Researcher: The target is a DUF3303 domain-containing protein from Pseudomonadota, or possibly one domain of it: MYFFAEHRHTGATCFSKDESKTVLFDNLITEANEHGVKIHQFLKCAPEHRFFFVLEAEDYQAIHNFFQQVFTLGDIEIVPAISAL

The starting antibody Fv, numbered sequentially along each chain, is: VH: EVQLQESGPSLVKPSQTLSLTCSVTGDSITSGEFSWIRKFPGNKLEYMGYINQNGKILYHPSLKSRISITRDTSKNQHYLQLSSVTTEDTATYYCANRIERYWGEGTLVTVSA VL: DIVLTQSPATLSVTPGDSVSLSCRASQSVVTNLHWYQQKSHESPRLLIKYASQSLSGIPSRFSGSGSGTDFTLSINSVETEDFGMYFCQQRYGWPFTFGGGTKLEIK

The two are predicted to dock like this:
Amino acid sequence: MYFFAEHRHTGATCFSKDESKTVLFDNLITEANEHGVKIHQFLKCAPEHRFFFVLEAEDYQAIHNFFQQVFTLGDIEIVPAISAL
Amino acid sequence: EVQLQESGPSLVKPSQTLSLTCSVTGDSITSGEFSWIRKFPGNKLEYMGYINQNGKILYHPSLKSRISITRDTSKNQHYLQLSSVTTEDTATYYCANRIERYWGEGTLVTVSA
Amino acid sequence: DIVLTQSPATLSVTPGDSVSLSCRASQSVVTNLHWYQQKSHESPRLLIKYASQSLSGIPSRFSGSGSGTDFTLSINSVETEDFGMYFCQQRYGWPFTFGGGTKLEIK
């Protein structure tokens, strides 16, 4: 199953200079397979404080577990999708 | 299977630089993330830092001024350098993949005058 | 740094006993808490990932539970091969940290 996800925070809540928080997004990359998640794309739009993901997983529970450590760092929208390719 | 093996000197004098090599087989070092971890006498473990598949590096804050983690993708190796060592740096040094599923055998490094 | 406190420091048991090892975090690590076994002269071995997830090749007598700050590794019916050190590790906050360990030894 494919998922499109967007993480969003604000200029006031930006953590780009805080290693204790940026490590949590690095964890997503390293630990994706441990949650049964494949990352097809992970794109950062730093000026807009938005991160975009194209993910593949068996179900929403895998996506939930994958994002759980970053839930408090901003808002996450998750949209299930079908690949057109 | 992924295998990791540490190599380097077992004895280093105070104020010198400790240099260790991690040789990785069974996978490319650019397809995963790798870390250095040390175990002090008395069973205290310290996560020293890691290098990710894109070459991003993160160091333990207490070591940041004297640690260097680098890699050579052509040799499939990554390296630890720790400068200005003291007897408090005596430990068994491990390389591991960052999810810590695969660990090297560890190498004891003694810092002694 | 997130401090992980393991208790007890030493646990003396007879083979066949069931035991629980505790790991308490100084702040929430959600479920990003992992358990390792280290026997004498060996490298650490991952037993449980993400607080409670099992791994292939690890005996089913090992199980984990907890979230947030309080975590437990349970060994149902300890076998003689299980004696050694047990460490918890968090990968939620940088720097990643380990607990001080629990030594499981024969009574």
């Amino acid at each position: 199953m494919y998922f499109f996800a967007e993480h969003r925070h604000t200029g006031a809540t930006c953590f780009s200079k805080d290693e204790s928080k940026t490590v949590l997004f690095d964890n997503l990359i390293t630990e994706a397979n441990e949650h049964g998640v494949k990352i097809h794309q992970f794109l950062k739009c730093a000026p807009e404080h938005r991160f975009f993901f194209v993910l593949e997983a068996e179900d929403y529970q895998a996506i939930h577990n994958f994002f759980q450590q970053v839930f408090t760092l901003g808002d996450i929208e998750i949209v299930p999708a079908i690949s057109a390719l | 299977e992924v295998q990791l093996q540490e190599s380097g000197p077992s004895l280093v004098k105070p104020s010198q630089t400790l240099s260790l090599t991690c040789s990785v087989t069974g996978d490319s070092i650019t397809s995963g993330e790798f870390s250095w971890i040390r175990k002090f006498p008395g069973n205290k473990l310290e996560y020293m830092g890691y290098i990710n598949q894109n070459g991003k590096i993160l160091y333990h804050p207490s070591l940041k001024s004297r640690i260097s983690i680098t890699r050579d993708t052509s040799k499939n190796q990554h390296y630890l350098q720790l400068s200005s060592v003291t007897t408090e740096d005596t430990a068994t040094y491990y390389c591991a993949n960052r999810i810590e599923r695969y660990w090297g055998e560890g190498t004891l490094v003694t810092v002694s005058a | 740094d997130i401090v992980l406190t393991q208790s007890p420091a030493t646990l003396s048991v007879t083979p066949g006993d069931s035991v629980s090892l505790s790991c308490r975090a100084s702040q929430s690590v959600v479920t990003n808490l992992h358990w390792y076994q280290q026997k004498s002269h060996e490298s650490p071995r991952l037993l449980i990932k993400y607080a409670s997830q099992s791994l292939s090749g690890i005996p089913s007598r090992f199980s984990g539970s907890g979230s947030g700050t309080d975590f437990t590794l349970s060994i149902n019916s300890v076998e003689t091969e299980d004696f050694g050190m047990y460490f918890c590790q968090q990968r939620y906050g940088w720097p990643f940290t380990f607990g001080g360990g629990t030594k499981l030894e024969i009574k």

Modeller: All structures and binding effects here are computed, not measured, and may be mistaken.

Researcher: What does VH K56A + VL G93Y do?

Modeller: It gives a large predicted loss. Alanine cannot make the salt bridge from K56, in CDR-H2, to target D26, while tyrosine adds bulk at a CDR-L3 position that had no steady contact. No reliable binding pose emerges, so the cause stays open.

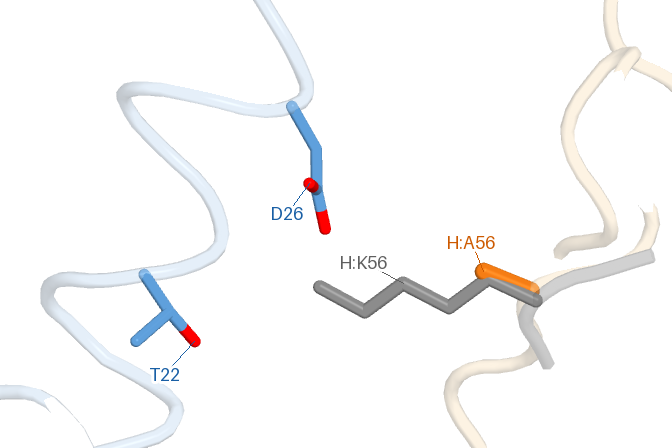
VH K56A, overlaid on the earlier pose near target T22 and D26, with the old side chain gray, the new one orange and target residues blue. Dashes in these pictures mark polar contacts in a single prediction; the text counts only contacts that most of the models share.

Researcher: And VH I99L + VL Y92F?

Modeller: A predicted gain, and both mutations carry forward as the running best. In CDR-H3, isoleucine lay against target E34, and leucine reaches T30 too. In CDR-L3, phenylalanine keeps tyrosine's contacts with target L24 and Q69 without the hydroxyl. VH N52 also gains a hydrogen bond to target T30. A closer fit may explain it, but neither mutation can be credited alone.

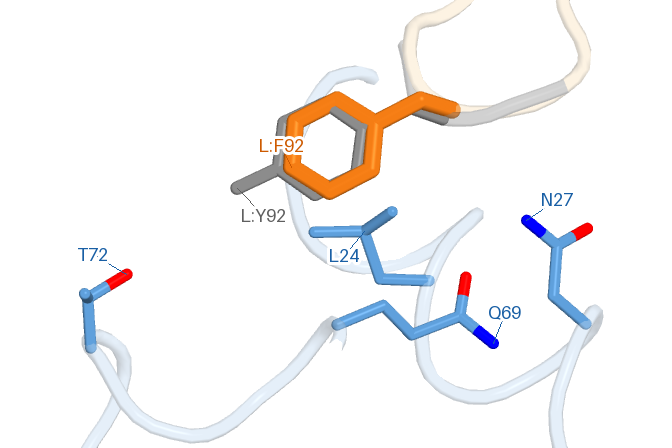
VL Y92F beside target L24, N27, Q69 and T72.

Researcher: How does VH R101S + VL R91Q compare with that?

Modeller: The predicted loss is large. VH R101 in CDR-H3 gives up a salt bridge to target E34. VL R91 in CDR-L3 loses one to target E31, plus a backbone hydrogen bond to N27. The pose shifts, and the glutamine makes a backbone hydrogen bond with target Q69 instead. These acidic target residues probably favor positive partners.

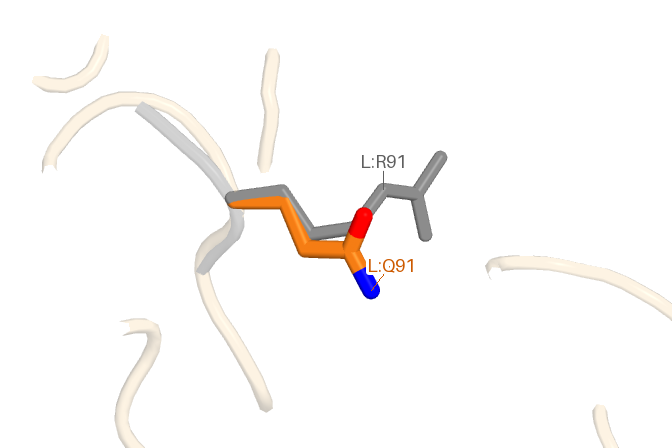
VL R91Q, with the old binder overlaid on the new pose and no target residue near enough to draw.

Researcher: What about VH Y50Q + VL R91Q?

Modeller: That is a predicted loss. VH Y50, in CDR-H2, rested on target V23 and hydrogen-bonded to D26, whereas glutamine only grazes V23 and N27. VL Q91 just brushes target L24. VH R98 takes over the salt bridge to target E31, perhaps compensating in part.

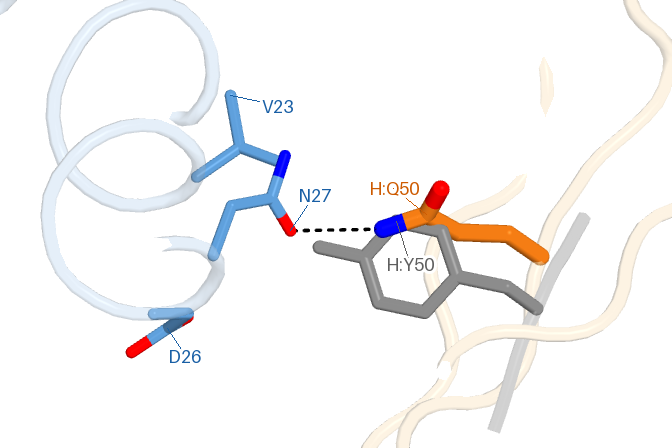
VH Y50Q near target V23, D26 and N27.

Researcher: Take VH Q53E + VL-unchanged VH L99V.

Modeller: This candidate also shows a predicted loss. The shorter valine hardly reaches target T30 and E34, which leucine lay against. VH position 53, in CDR-H2, remains marginal near target I29, but now brings negative charge toward an acidic surface. Either could contribute.

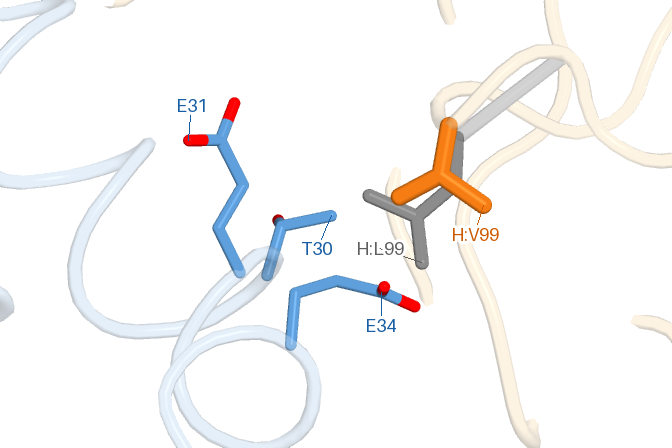
VH L99V near target T30, E31 and E34.

Researcher: How does VH L99W + VL F96W fare?

Modeller: It brings a large predicted loss. VH W99 sits on target E31 instead of T30 and E34. In CDR-L3, VL W96 gives up phenylalanine's contact with target V23 and only skims L24. The pose moves, and VH K64 loses its salt bridge to target E19. The two bulky rings may not fit the earlier arrangement.

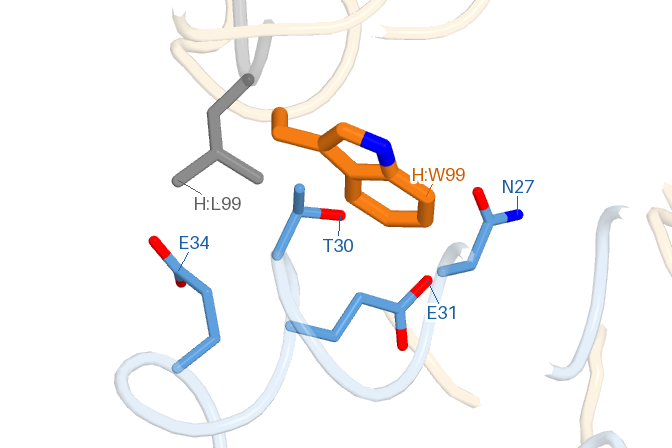
VH L99W with target N27, T30, E31 and E34.

Researcher: What happens with VL N32M + VL Y50N?

Modeller: A large loss is predicted. Both old residues, in CDR-L1 and CDR-L2 respectively, hydrogen-bonded to target E31, and the tyrosine also covered E31, E34 and H35. Methionine lies against target Q69 instead, and asparagine scarcely meets H35. Losing both bonds and the ring's broad surface is a plausible cause.

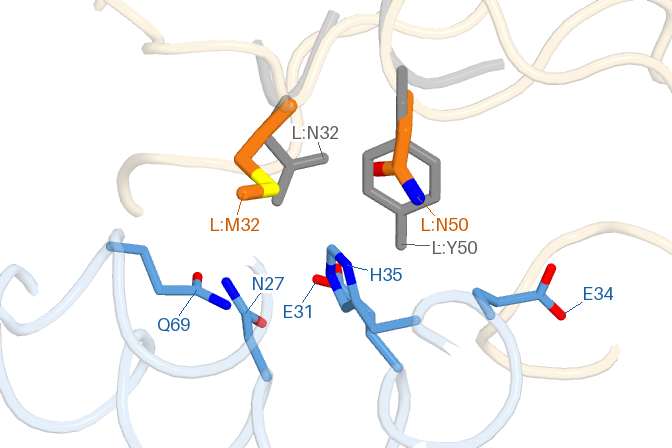
VL N32M and VL Y50N near target N27, E31, E34, H35 and Q69.

Researcher: And VH Y50A + VL R91N?

Modeller: Again, a large predicted loss. Alanine keeps none of tyrosine's contacts with target V23 and D26. Asparagine, short and neutral, only brushes target L24, leaving the arginine's links to N27 and E31 unmade. VH E33 and VH N52 also lose hydrogen bonds to target T30, so the disruption spreads.

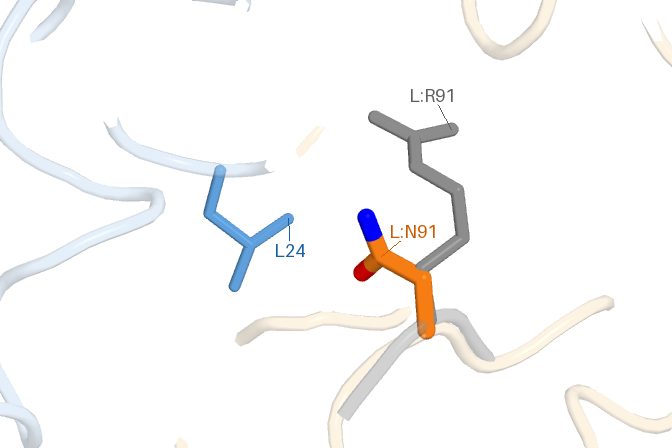
VL R91N near target L24, with the old binder overlaid on the new pose.

Researcher: What does VH Y50E + VL F92L give?

Modeller: A predicted loss, with a shifted pose. Glutamate hardly meets target V23 and replaces the hydrogen-bond partner of D26 with a like charge. Leucine only grazes target L24 and Q69, where phenylalanine's ring rested. New hydrogen bonds from VH N52 and VH N54 to target D26 apparently do not compensate.

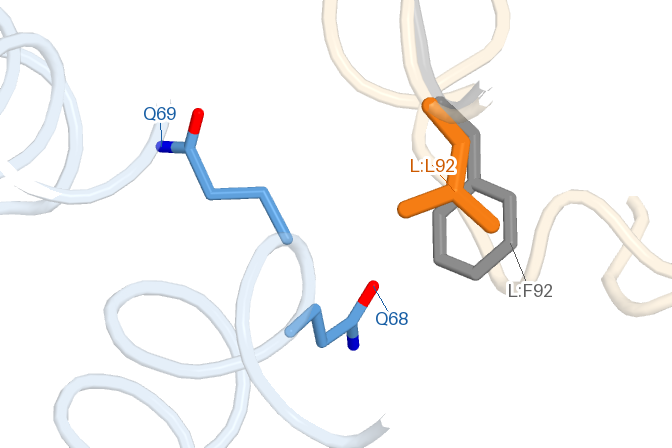
VL F92L near target Q68 and Q69, with the old binder overlaid on the new pose.

Researcher: Consider VL R91H + VL W94R.

Modeller: The outcome is a large predicted loss. Histidine is shorter than arginine and mostly neutral, so probably a poor partner for target E31. The other mutation puts a charge in CDR-L3 where tryptophan lay against target E19 and V23. Without a dependable pose, the new contacts are unknown.

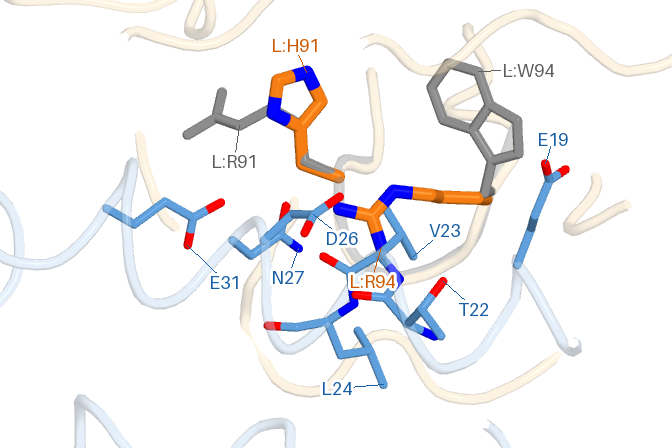
VL R91H and VL W94R, overlaid on the earlier pose near target E19, V23, N27 and E31.

Researcher: How about VL F92Y + VL F96Y?

Modeller: They produce a predicted loss. VL Y92 keeps target L24 and gains a hydrogen bond to T72, but leaves Q69. VL Y96 keeps target V23 and adds a hydrogen bond to N27. Meanwhile, VH Y50 loses its contacts with target V23 and D26, so the new bonds may come at the expense of existing ones.

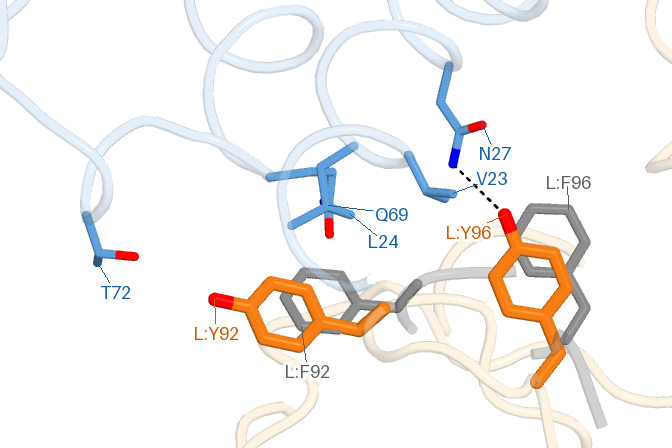
VL F92Y and VL F96Y with target V23, L24, N27, Q69 and T72.

Researcher: And VH Y50F + VH L99R?

Modeller: Here the predicted loss is large. Phenylalanine stays on target V23 but lacks the hydroxyl that bonded to D26. Arginine goes beyond leucine's nonpolar contact, forming salt bridges to target E31 and E34 and hydrogen bonds to T30. However, VH E33 and VH N52 lose their bonds to target T30, and VH R98 its bond to N27. The contacts alone do not explain so large a drop.

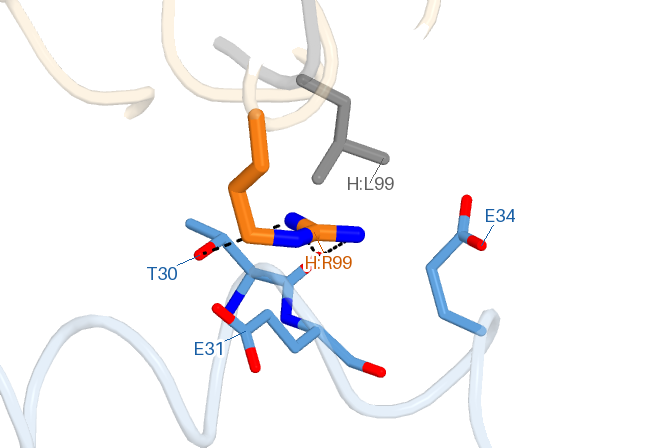
VH L99R beside target T30, E31 and E34.

Researcher: What comes of VH E100L + VL V30I?

Modeller: A predicted gain makes this the running best, with both mutations kept. In CDR-L1, isoleucine extends valine's contact with target Q68 to Q69. VH position 100, in CDR-H3, has no steady contact before or after, though removing its negative charge may suit the acidic target. VH Q53 replaces VH E33 and VH N52 in hydrogen-bonding to target T30, and VH Y50 loses its bond to D26. The mutations' separate shares are unknown.

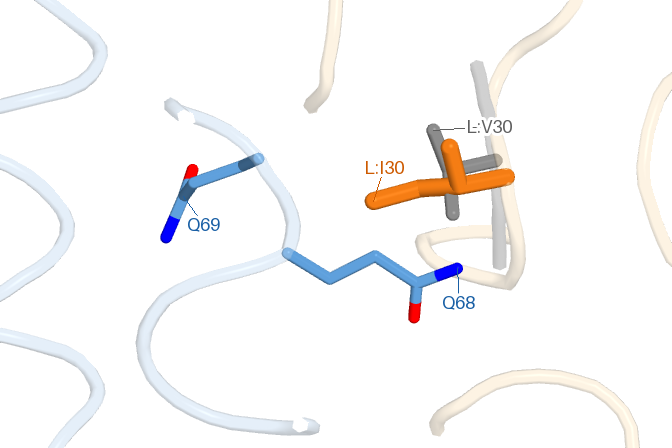
VL V30I beside target Q68 and Q69.

Researcher: From there, what does VH Q53M + VH N54Y do?

Modeller: It leads to a predicted loss. Methionine cannot keep glutamine's hydrogen bond to target T30 and only skims I29. Next door in CDR-H2, tyrosine settles on target I29, which asparagine merely brushed. VL R91 also loses a hydrogen bond to target N27. The added packing seems not to repay the lost polar contacts.

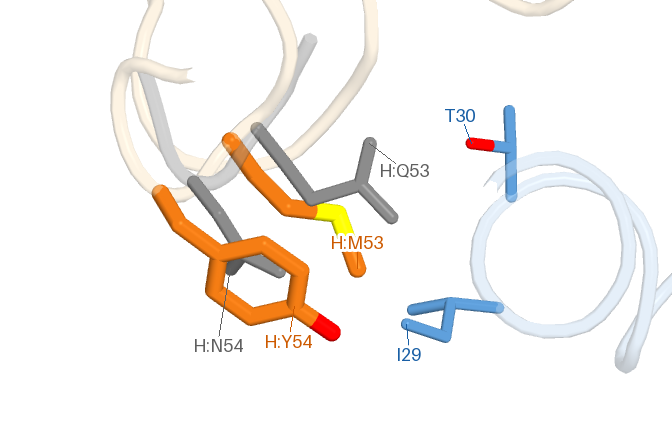
VH Q53M and VH N54Y near target I29 and T30.

Researcher: And VL N32S + VL W94V?

Modeller: This pair is a predicted gain and becomes the running best. Serine drops asparagine's hydrogen bond to target E31. Tryptophan was by now only grazing target E19, S20 and V23, whereas valine sits against S20. New hydrogen bonds join VH Y50 to target N27 and VL T31 to target Q68, although VL R91 loses its backbone bond to N27. The smaller side chains may let the loops settle better.

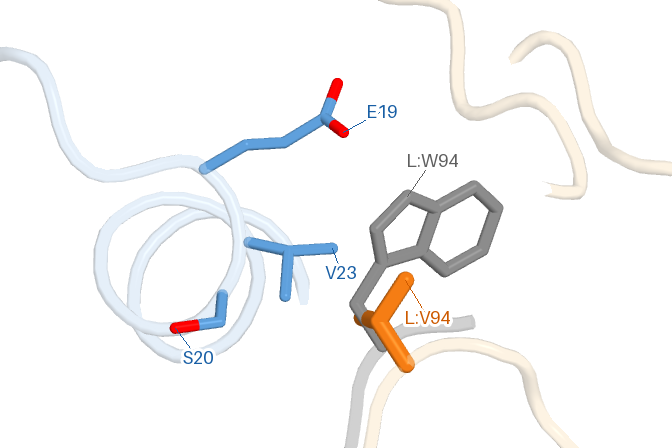
VL W94V near target E19, S20 and V23.

Researcher: What about VH L99Y + VH R101K?

Modeller: A large predicted loss follows, with no credible pose. Tyrosine is bulkier than the leucine that lay against target T30, E31 and E34. Lysine keeps arginine's charge but may not reproduce its salt bridge to target E34. Either could be responsible.

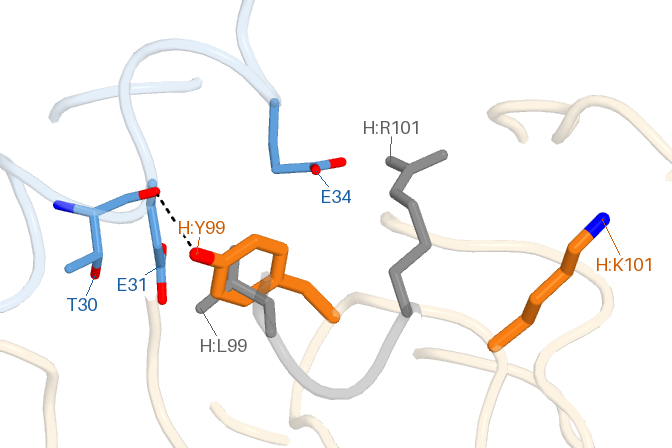
VH L99Y and VH R101K near target T30, E31 and E34.

Researcher: Which design is best overall?

Modeller: The one carrying VH I99L + VH E100L + VL V30I + VL N32S + VL Y92F + VL W94V, a large predicted gain over the start with a confidently modelled interface: VH: EVQLQESGPSLVKPSQTLSLTCSVTGDSITSGEFSWIRKFPGNKLEYMGYINQNGKILYHPSLKSRISITRDTSKNQHYLQLSSVTTEDTATYYCANRLLRYWGEGTLVTVSA VL: DIVLTQSPATLSVTPGDSVSLSCRASQSVITSLHWYQQKSHESPRLLIKYASQSLSGIPSRFSGSGSGTDFTLSINSVETEDFGMYFCQQRFGVPFTFGGGTKLEIK

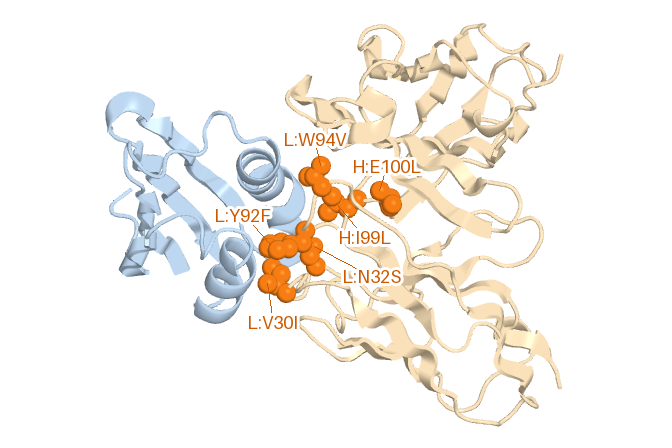
The whole final complex, with the target pale blue, the binder pale orange and side chains that differ from the start as orange spheres.

Researcher: What does this target want from a binder?

Modeller: The predictions favor positive partners for its acidic helical surface: VH K64 for target E19, VH K56 for D26, VL R91 for E31, and VH R101 and VL K49 for E34. They favor tyrosine at VH 50, against target V23 and N27, and at VL 50, against target E31, E34 and H35. Polar VH Q53 and VL T31 supply hydrogen bonds to target T30 and Q68.

Elsewhere they favor well-sized nonpolar side chains: VH L99 on target T30, E31 and E34, VL I30 on Q68 and Q69, VL F92 on L24 and Q69, and VL V94 on S20. Since mutations always come in pairs, single-position preferences are inferences. With that caution, the predictions argue against replacing VL R91 or either Y50, putting valine, arginine or a large ring at VH 99, and adding polar contacts at the expense of existing ones.